Scientist: The target is a non-canonical purine NTP pyrophosphatase from the Pseudomonas syringae group. The site combines a charged helix with a neighbouring beta strand, and the binder is a nanobody.

Target sequence: MMLGFVTSNARKFSDAAQTFEHEGVPIKQVSLDVPEIQASSADEICRAKARFAAKHFSGTFFIEDSSFHIPVLNGFPGVYARYVLETLGVEGMLALLKGVTSRTCFFRSCIIYHDASGEQHEFNFVREGLYVTTCAEQATAGWSDLWRIIGIADKRNHYSRLDAVTQKQLDQEWREDNTFTRLIAHIKDSRHA

Starting nanobody: QVQLQESGGGSVQAGGSLRLSCVASGSVSRIKDMDWYRQAPGKQRELVAGISSSGTTLYGDFVKGRFTISRDNAKNTVYLQMDSLKPEDTAVYYCAAYVQTTRDESKQYWGHGTQVTVSS

Modelled complex:
């Protein structure tokens, strides 16, 4: 029985499936109509979605949710990044930071894993080393327009403006350590218990 | 390391009420969500209600407004007020909690359960 990734987002599933396949832990997409959940943090939302999924799916599965934070804006937009993108857009977000010198930002991701015994496990991950650029670029990859305004802090440039060698090094680093690799490591450790 | 102890179970006639309590001890500052589950003989364990540390609640479909979950963070206690009880509510009721185990990880811990019996 394959591990289910409970998501209606085919792009998110496809991206995760590549990572899981390379590690020998194949996954399938499980589409559920999960209700809109309002909470203050990604982990609360992720846990609530996992409780809903457990009522409606009887296999092993996981849920992933993420949030985006700009410390100078006190963590805005947080879990509401999609809503802000749909209303203000990336240009509106840039306007909020006009004249601001401290432009650091980070992504937070949470996975809830429902194992074969019915126990749930939570994994949290933070992607740091990023900043909000002053201008939006064309989308390069990913499932969110946020990446049009994300720069790499120690390179002082947008990802799309980095040379190919630097991009490949960064891509490799991100593939080796993220929320999905944390879950995969847990699953592999459980096989040896 | 968290221990969960349920109480308040017992026998009641249909239409009656019970209030369950679950007291947490140990590393209580690491507790996030607290939940009630139930399991009747021959059935799978099912969510009754859950409440986050911020007070967000979730109920199983069968509850239909008859049960109310609440939480006293100062006492590290979660409650389940059960009104309009039916014989179908007869089950062992379990307390569960999400507890932070590392900076980046949490897992569910379970109590031993308390029996609720509703007679017609």
């Amino acid at each position: 029985m394959m591990l289910g990734f409970v998501t209606s987002n085919a792009r998110k599933f496809s991206d995760a499936a590549q990572t899981f396949e390379h590690e020998g832990v194949p996954i399938k997409q499980v589409s559920l109509d999960v209700p809109e959940i309002q909470a203050s943090s990604a982990d609360e939302i992720c846990r609530a979605k996992a409780r809903f999924a457990a009522k409606h799916f009887s296999g092993t599965f996981f849920i992933e949710d993420s949030s985006f934070h700009i410390p100078v804006l006190n963590g805005f937009p947080g879990v509401y990044a999609r809503y802000v993108l749909e209303t203000l857009g990336v240009e509106g977000m840039l306007a909020l930071l006009k004249g601001v010198t401290s432009r650091t930002c980070f992504f937070r991701s949470c996975i809830i894993y429902h194992d074969a015994s019915g126990e749930q496990h939570e994994f949290n991950f933070v992607r740091e080393g990023l900043y909000v650029t002053t201008c939006a670029e064309q989308a390069t990859a990913g499932w969110s327009d946020l990446w049009r305004i994300i720069g790499i802090a120690d390179k002082r440039n947008h990802y799309s403006r980095l040379d190919a060698v630097t991009q490949k090094q960064l891509d490799q680093e991100w593939r080796e350590d993220n929320t999905f690799t944390r879950l995969i490591a847990h699953i592999k450790d459980s096989r040896h218990a | 390391q968290v221990q969960l102890q349920e109480s308040g179970g017992g026998s009641v006639q249909a239409g009656g009420s019970l209030r369950l309590s679950c007291v947490a001890s140990g590393s209580v500052s690491r507790i996030k969500d607290m939940d009630w589950y139930r399991q009747a003989p021959g059935k799978q364990r099912e969510l009754v209600a859950g409440i986050s540390s911020s007070g967000t609640t979730l109920y199983g479909d069968f509850v239909k407004g008859r049960f109310t979950i609440s939480r006293d963070n100062a006492k590290n206690t979660v409650y389940l007020q059960m009104d309009s009880l039916k014989p179908e509510d007869t089950a062992v009721y379990y307390c569960a909690a999400y507890v932070q185990t590392t900076r980046d990880e949490s897992k569910q811990y379970w109590g031993h359960g308390t029996q609720v019996t509703v007679s017609s």

Colleague: Every structure and binding outcome here is computed, and none is measured. Numbering runs sequentially along each chain, with no antibody scheme.

Scientist: In the binder's CDR1, D33 forms salt bridges with target R47 and R51. How does D33L change affinity?

Colleague: It probably lowers it sharply, and no reliable binding pose emerges. Leucine cannot pair with arginine, so the lost charge is a likely cause.

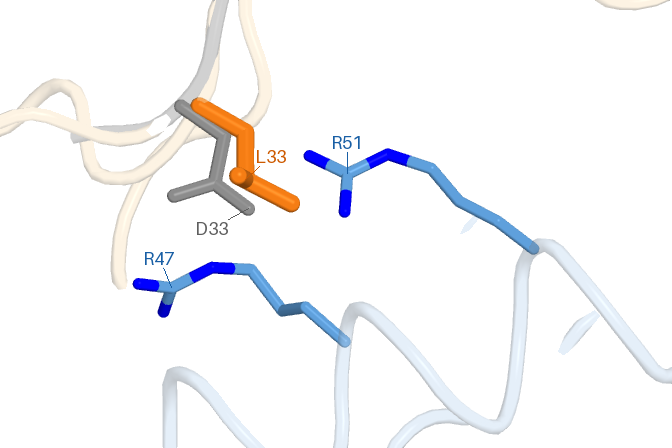
D33L is overlaid on the earlier pose near target R47 and R51, with the old side chain gray, the new one orange and target residues blue. Dashes in these pictures mark polar contacts in a single prediction; some don't hold up in repeat predictions, and the text doesn't count them.

Scientist: In CDR3, Y98 rests against target R47 and hydrogen-bonds to Q120, while binder S106 pairs backbones with target E122. Does Y98N with S106G raise, lower or preserve binding?

Colleague: It lowers predicted binding greatly, leaving the placement uncertain. Losing the ring may cost packing, and glycine may loosen the backbone, but their effects cannot be separated.

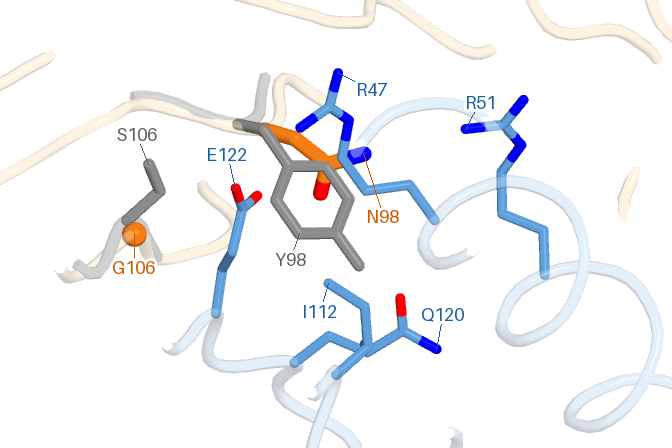
Y98N and S106G are shown with target R47, Q120 and E122.

Scientist: S54 in CDR2 hydrogen-bonds to target E44. Does S54D, together with Y98H at that same ring position, leave binding intact?

Colleague: No, it is predicted to impair binding badly, with no dependable pose. Aspartate could repel target E44, and histidine offers less surface than tyrosine.

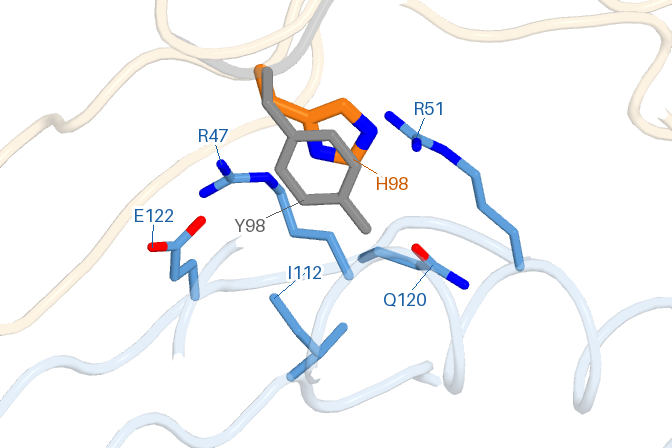
Y98H is shown near target R47, I112 and Q120.

Scientist: K107 in CDR3 only grazes target Q120 and H121. Is K107L a favourable mutation?

Colleague: No, the prediction is strongly unfavourable, and the nanobody has no clear placement. Such slight contacts don't explain the loss.

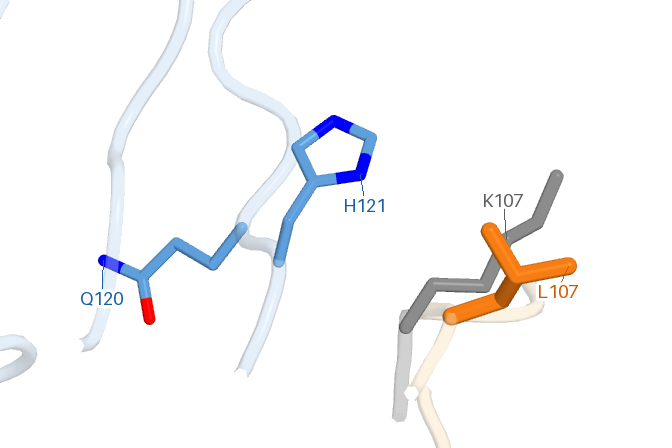
K107L is overlaid on the earlier pose beside target Q120 and H121.

Scientist: S53 in CDR2 has no stable contact, while binder Y98 meets target R47 and Q120. Before I order S53D with Y98W, does the pair hurt binding?

Colleague: Yes, predicted binding suffers. W98 spreads across target R47, I112, Q120, H121 and E122, but binder D33 stops packing against target R51. A broader contact does not guarantee a better candidate, though either mutation could be responsible.

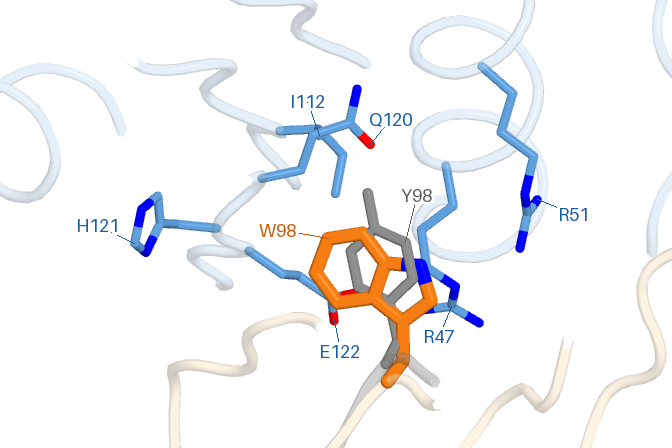
Y98W is shown among target R47, I112, Q120, H121 and E122.

Scientist: Would the nanobody bind better or worse after Y98H alone, changing the ring beside target R47 and Q120?

Colleague: Far worse, by prediction, with no settled pose. Histidine is thus damaging even without S54D, perhaps because this position needs a larger, more hydrophobic ring.

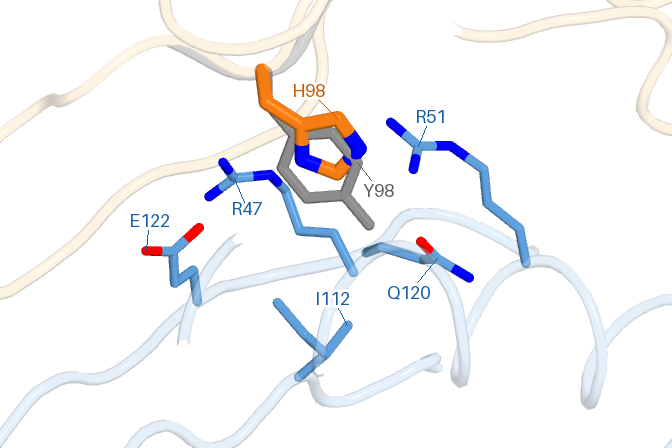
Y98H is shown with target R47, R51 and Q120.

Scientist: S52 in CDR2 touches target E44, and binder S106 lies along target E122. How does S52G with S106N change affinity?

Colleague: It probably lowers it a great deal, and the complex becomes uncertain. Glycine may give up a helix contact, or asparagine may fit poorly beside the strand.

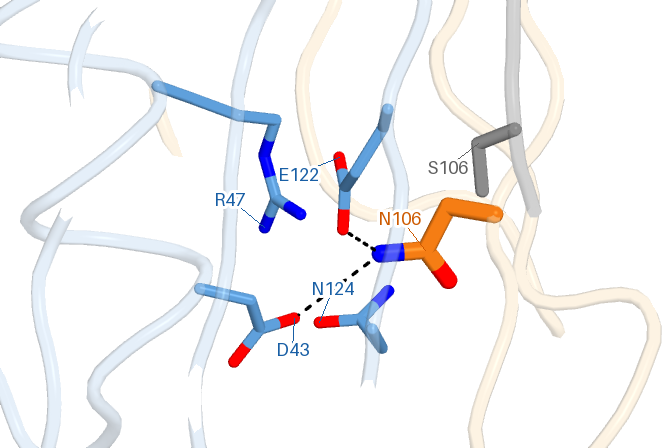
S106N is shown near target D43, R47, E122 and N124.

Scientist: Next come D33A, T56I, Y59R and K107M. Binder D33 pairs with target R47 and R51, and binder K107 skims target Q120 and H121. In CDR2, T56 brushes target Q38 and E44, while Y59 makes no lasting contact. Is binding raised, lowered or preserved?

Colleague: It is predicted to fall steeply, with no trustworthy pose. Positions 33 and 107 are each sensitive to leucine, which makes them suspects, but no mutation is isolated here. The starting design remains the current lead.

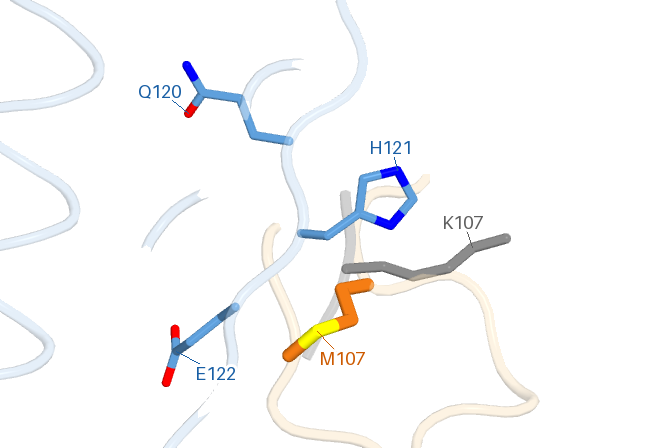
K107M is overlaid on the earlier pose by target Q120, H121 and E122.

Scientist: E105 in CDR3 lies against target F123. Does E105Y leave binding intact?

Colleague: Yes, and it improves predicted binding. Y105 packs against target H121, F123 and H186 and hydrogen-bonds to H121. This patch of rings probably suits an aromatic partner better than a carboxylate. The candidate becomes the current lead.

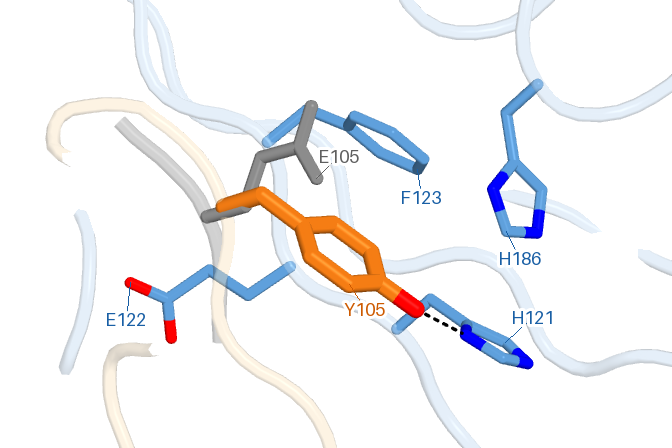
E105Y is shown with target H121, F123 and H186.

Scientist: Consider S29G, Y98W, T101I and Q108R. S29 in CDR1 and T101 in CDR3 have no stable contacts. Binder Y98 touches target R47, Q120 and E122, and binder Q108 bonds to the backbone of target Q120. Is the combination favourable?

Colleague: Yes, it is predicted to be, and all four mutations enter the current lead. W98 additionally reaches target I112 and H121. R108 keeps the backbone pairing and packs against target Q120, though it sits near the like-charged target R51. Binder K107 gains a salt bridge with target E119.

Meanwhile, binder D33 loses its bridge to target R51, and binder S52 and S54 loosen from target E44. Gains along the strand may outweigh losses on the helix, but no single mutation earns the credit.

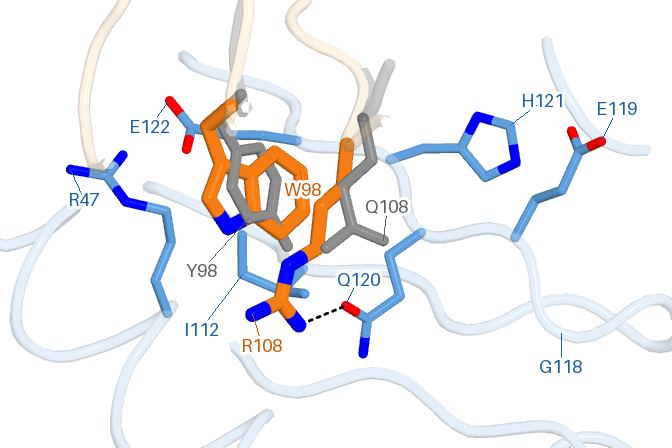
Y98W and Q108R are shown with target R47, I112 and G118 through E122.

Scientist: L58 in CDR2 just brushes target R51. Before L58S goes on an order sheet, does it hurt binding?

Colleague: No, it is essentially neutral in the prediction. Serine makes no lasting contact, suggesting that the leucine contributes little. The current lead keeps L58.

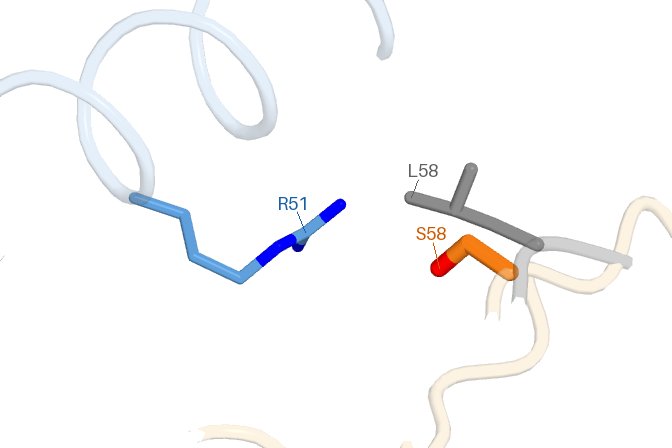
L58S is shown near target R51.

Scientist: Binder Y105 sits against target H121, F123 and H186. Would binding be better or worse after Y105W?

Colleague: Much worse, according to the prediction. Tryptophan keeps the same partners and the hydrogen bond to target H121, and binder R108 even gains a bond to the backbone of target G118. The contacts don't explain the drop, although the larger ring might fit less comfortably.

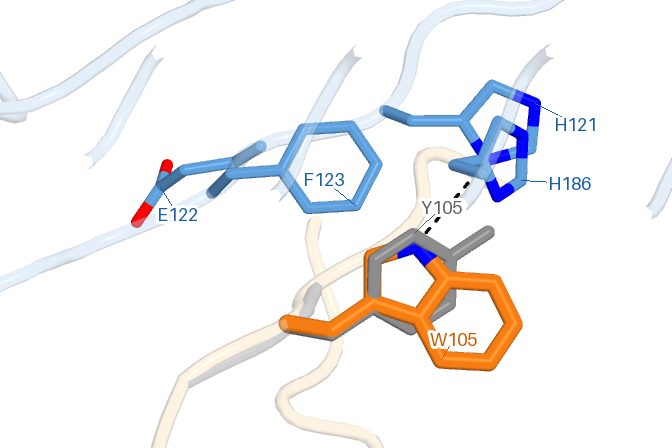
Y105W is shown with target H121, F123 and H186.

Scientist: D104 in CDR3 pairs backbones with target N124 and forms a salt bridge with target R182. How does D104Y change affinity?

Colleague: It probably lowers it. The backbone bond survives, but tyrosine merely rests against target R182, and binder K107 loses its bridge to target E119. That arginine seems better served by a negative charge than by a ring.

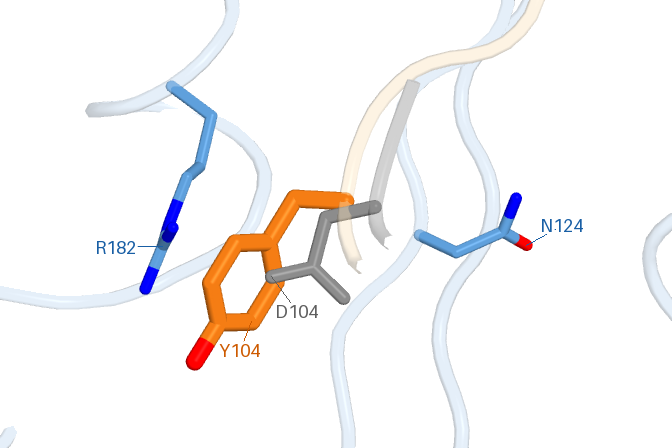
D104Y is shown beside target N124 and R182.

Scientist: Binder S52 now only grazes target E44. Does S52L raise, lower or preserve binding?

Colleague: It raises predicted binding and joins the current lead. L52 packs against target E44, which also gains hydrogen bonds from binder S53 and the backbone of binder S54. Binder D33 recovers its bridge to target R51. Leucine plausibly fills a gap and steadies CDR2 against the helix.

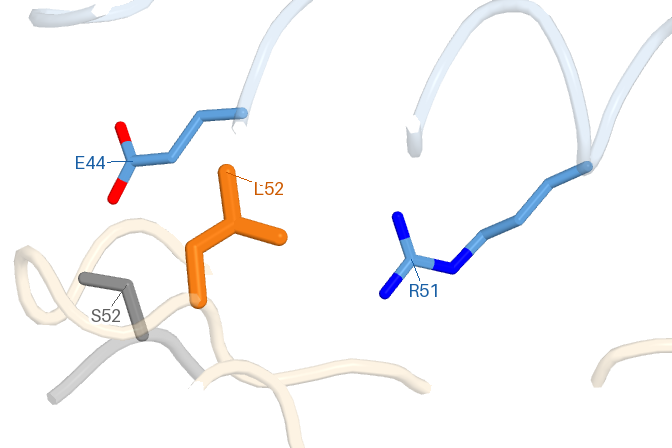
S52L is shown with target E44 and R51.

Scientist: In CDR1, I31 has no stable contact, and D35 forms a salt bridge with target R51. Does I31V with D35N leave binding intact?

Colleague: Yes, and modelled binding improves, so both pass into the current lead. Neither new residue holds a target contact, and binder D33 also loses its bridge to target R51. However, binder R108 no longer sits close to that arginine and bonds to the backbone of target G118. Reduced repulsion may help, though the mutations' shares are unknown.

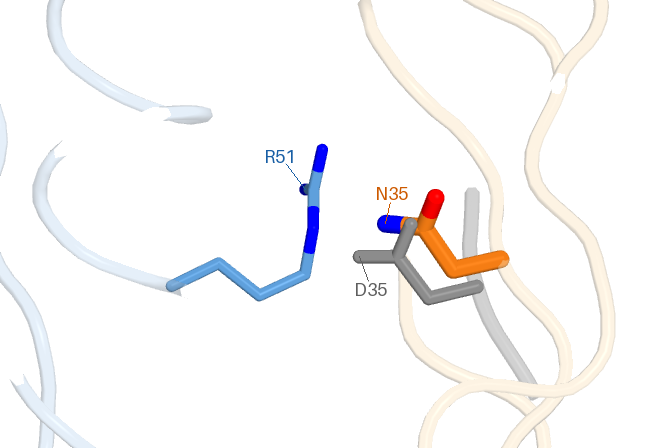
D35N is shown near target R51.

Scientist: Take L58Q, D104Y, Y105I and R108S. Binder L58 brushes target R51, while the three CDR3 residues hold target N124 and R182, the patch around F123, and G118 and Q120, respectively. Is this set favourable?

Colleague: No, it is predicted to be very unfavourable, with no convincing pose. D104Y is already costly alone in an earlier lead, and replacing two more strand-binding side chains probably compounds the loss.

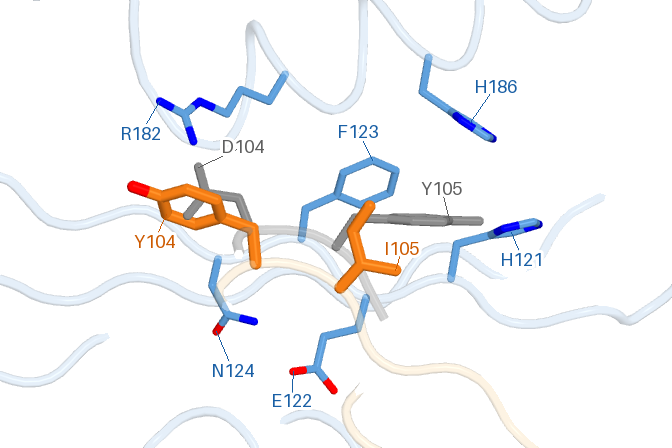
D104Y and Y105I are shown with target H121, F123, N124, R182 and H186.

Scientist: Binder D33 now bridges to target R47 but lies near the like-charged target E44. Before I order D33Q, does it hurt binding?

Colleague: Yes, predicted binding suffers severely. Glutamine keeps only a hydrogen bond to target R47. Binder Y37 gains contact with target R51, but binder S54 loses its bonds to target E44, and binder K107 its bridge to target E119. As with D33L, the missing negative charge is the likely problem.

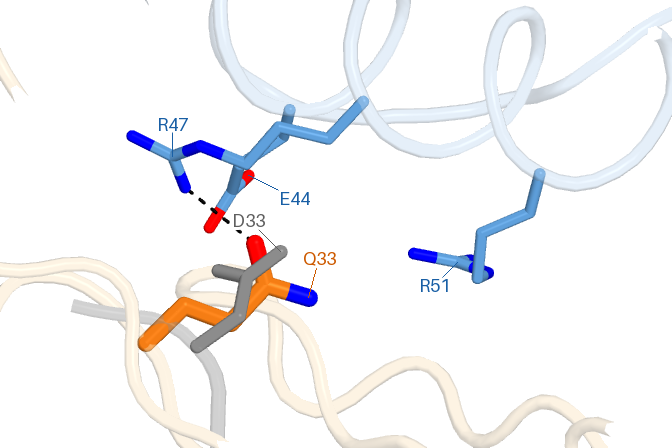
D33Q is shown with target E44, R47 and R51.

Scientist: K32 in CDR1 forms salt bridges with target D43 and E122 and lies against target R47 despite their like charges. Would binding be better or worse after K32R?

Colleague: Worse, the prediction suggests. Arginine keeps the bridges and stays near target R47, but no longer packs against it. Binder S53 and the backbone of S54 lose their bonds to target E44. The bulkier head group may nudge the neighbouring loops out of place.

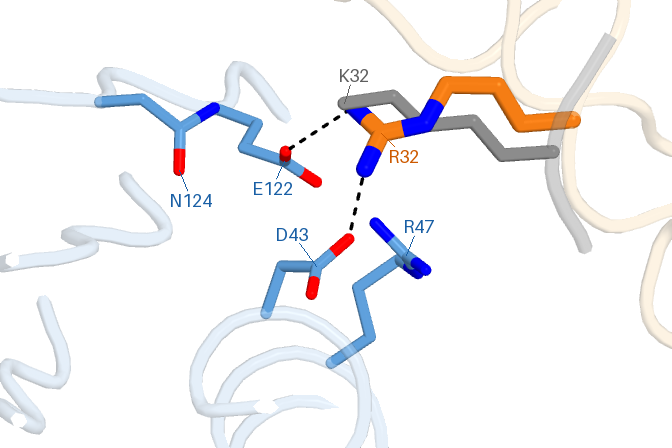
K32R is shown with target D43, R47 and E122.

Scientist: Which candidate is best overall?

Colleague: The one carrying S29G, I31V, D35N, S52L, Y98W, T101I, E105Y and Q108R. It is predicted to bind far better than the start, with a confidently modelled interface.

Final sequence: QVQLQESGGGSVQAGGSLRLSCVASGSVGRVKDMNWYRQAPGKQRELVAGILSSGTTLYGDFVKGRFTISRDNAKNTVYLQMDSLKPEDTAVYYCAAWVQITRDYSKRYWGHGTQVTVSS

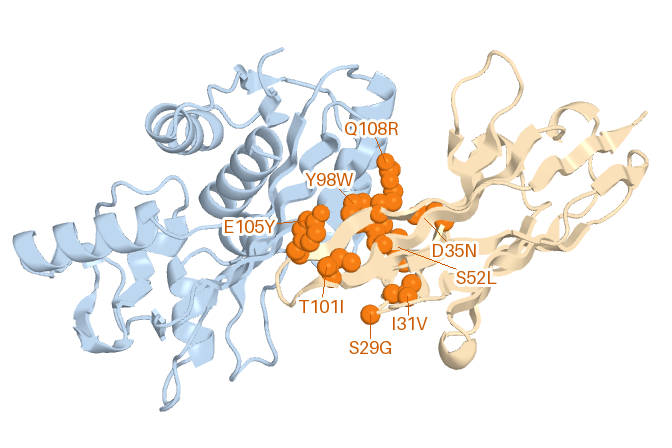
The final complex shows the target in pale blue and the binder in pale orange, with side chains that differ from the start as orange spheres.

Scientist: What does this target want from a binder?

Colleague: The predictions favour a CDR3 whose backbone at 104, 106 and 108 pairs with target N124, E122 and Q120. Along it, they favour aspartate at 104 for target R182, tyrosine at 105 for the patch around target F123, and lysine at 107 near target E119. A large aromatic suits binder position 98, although W98 and R108 are supported only as part of a group.

At the helix, they favour lysine at binder position 32 between target D43 and E122, aspartate at 33 for target R47, and leucine at 52 against target E44. Salt bridges to target R51 appear dispensable.

They argue against neutralising binder D33, D104 or K107, shrinking the ring at 98, or assuming that a larger relative will serve, as Y105W and K32R both lower predicted binding.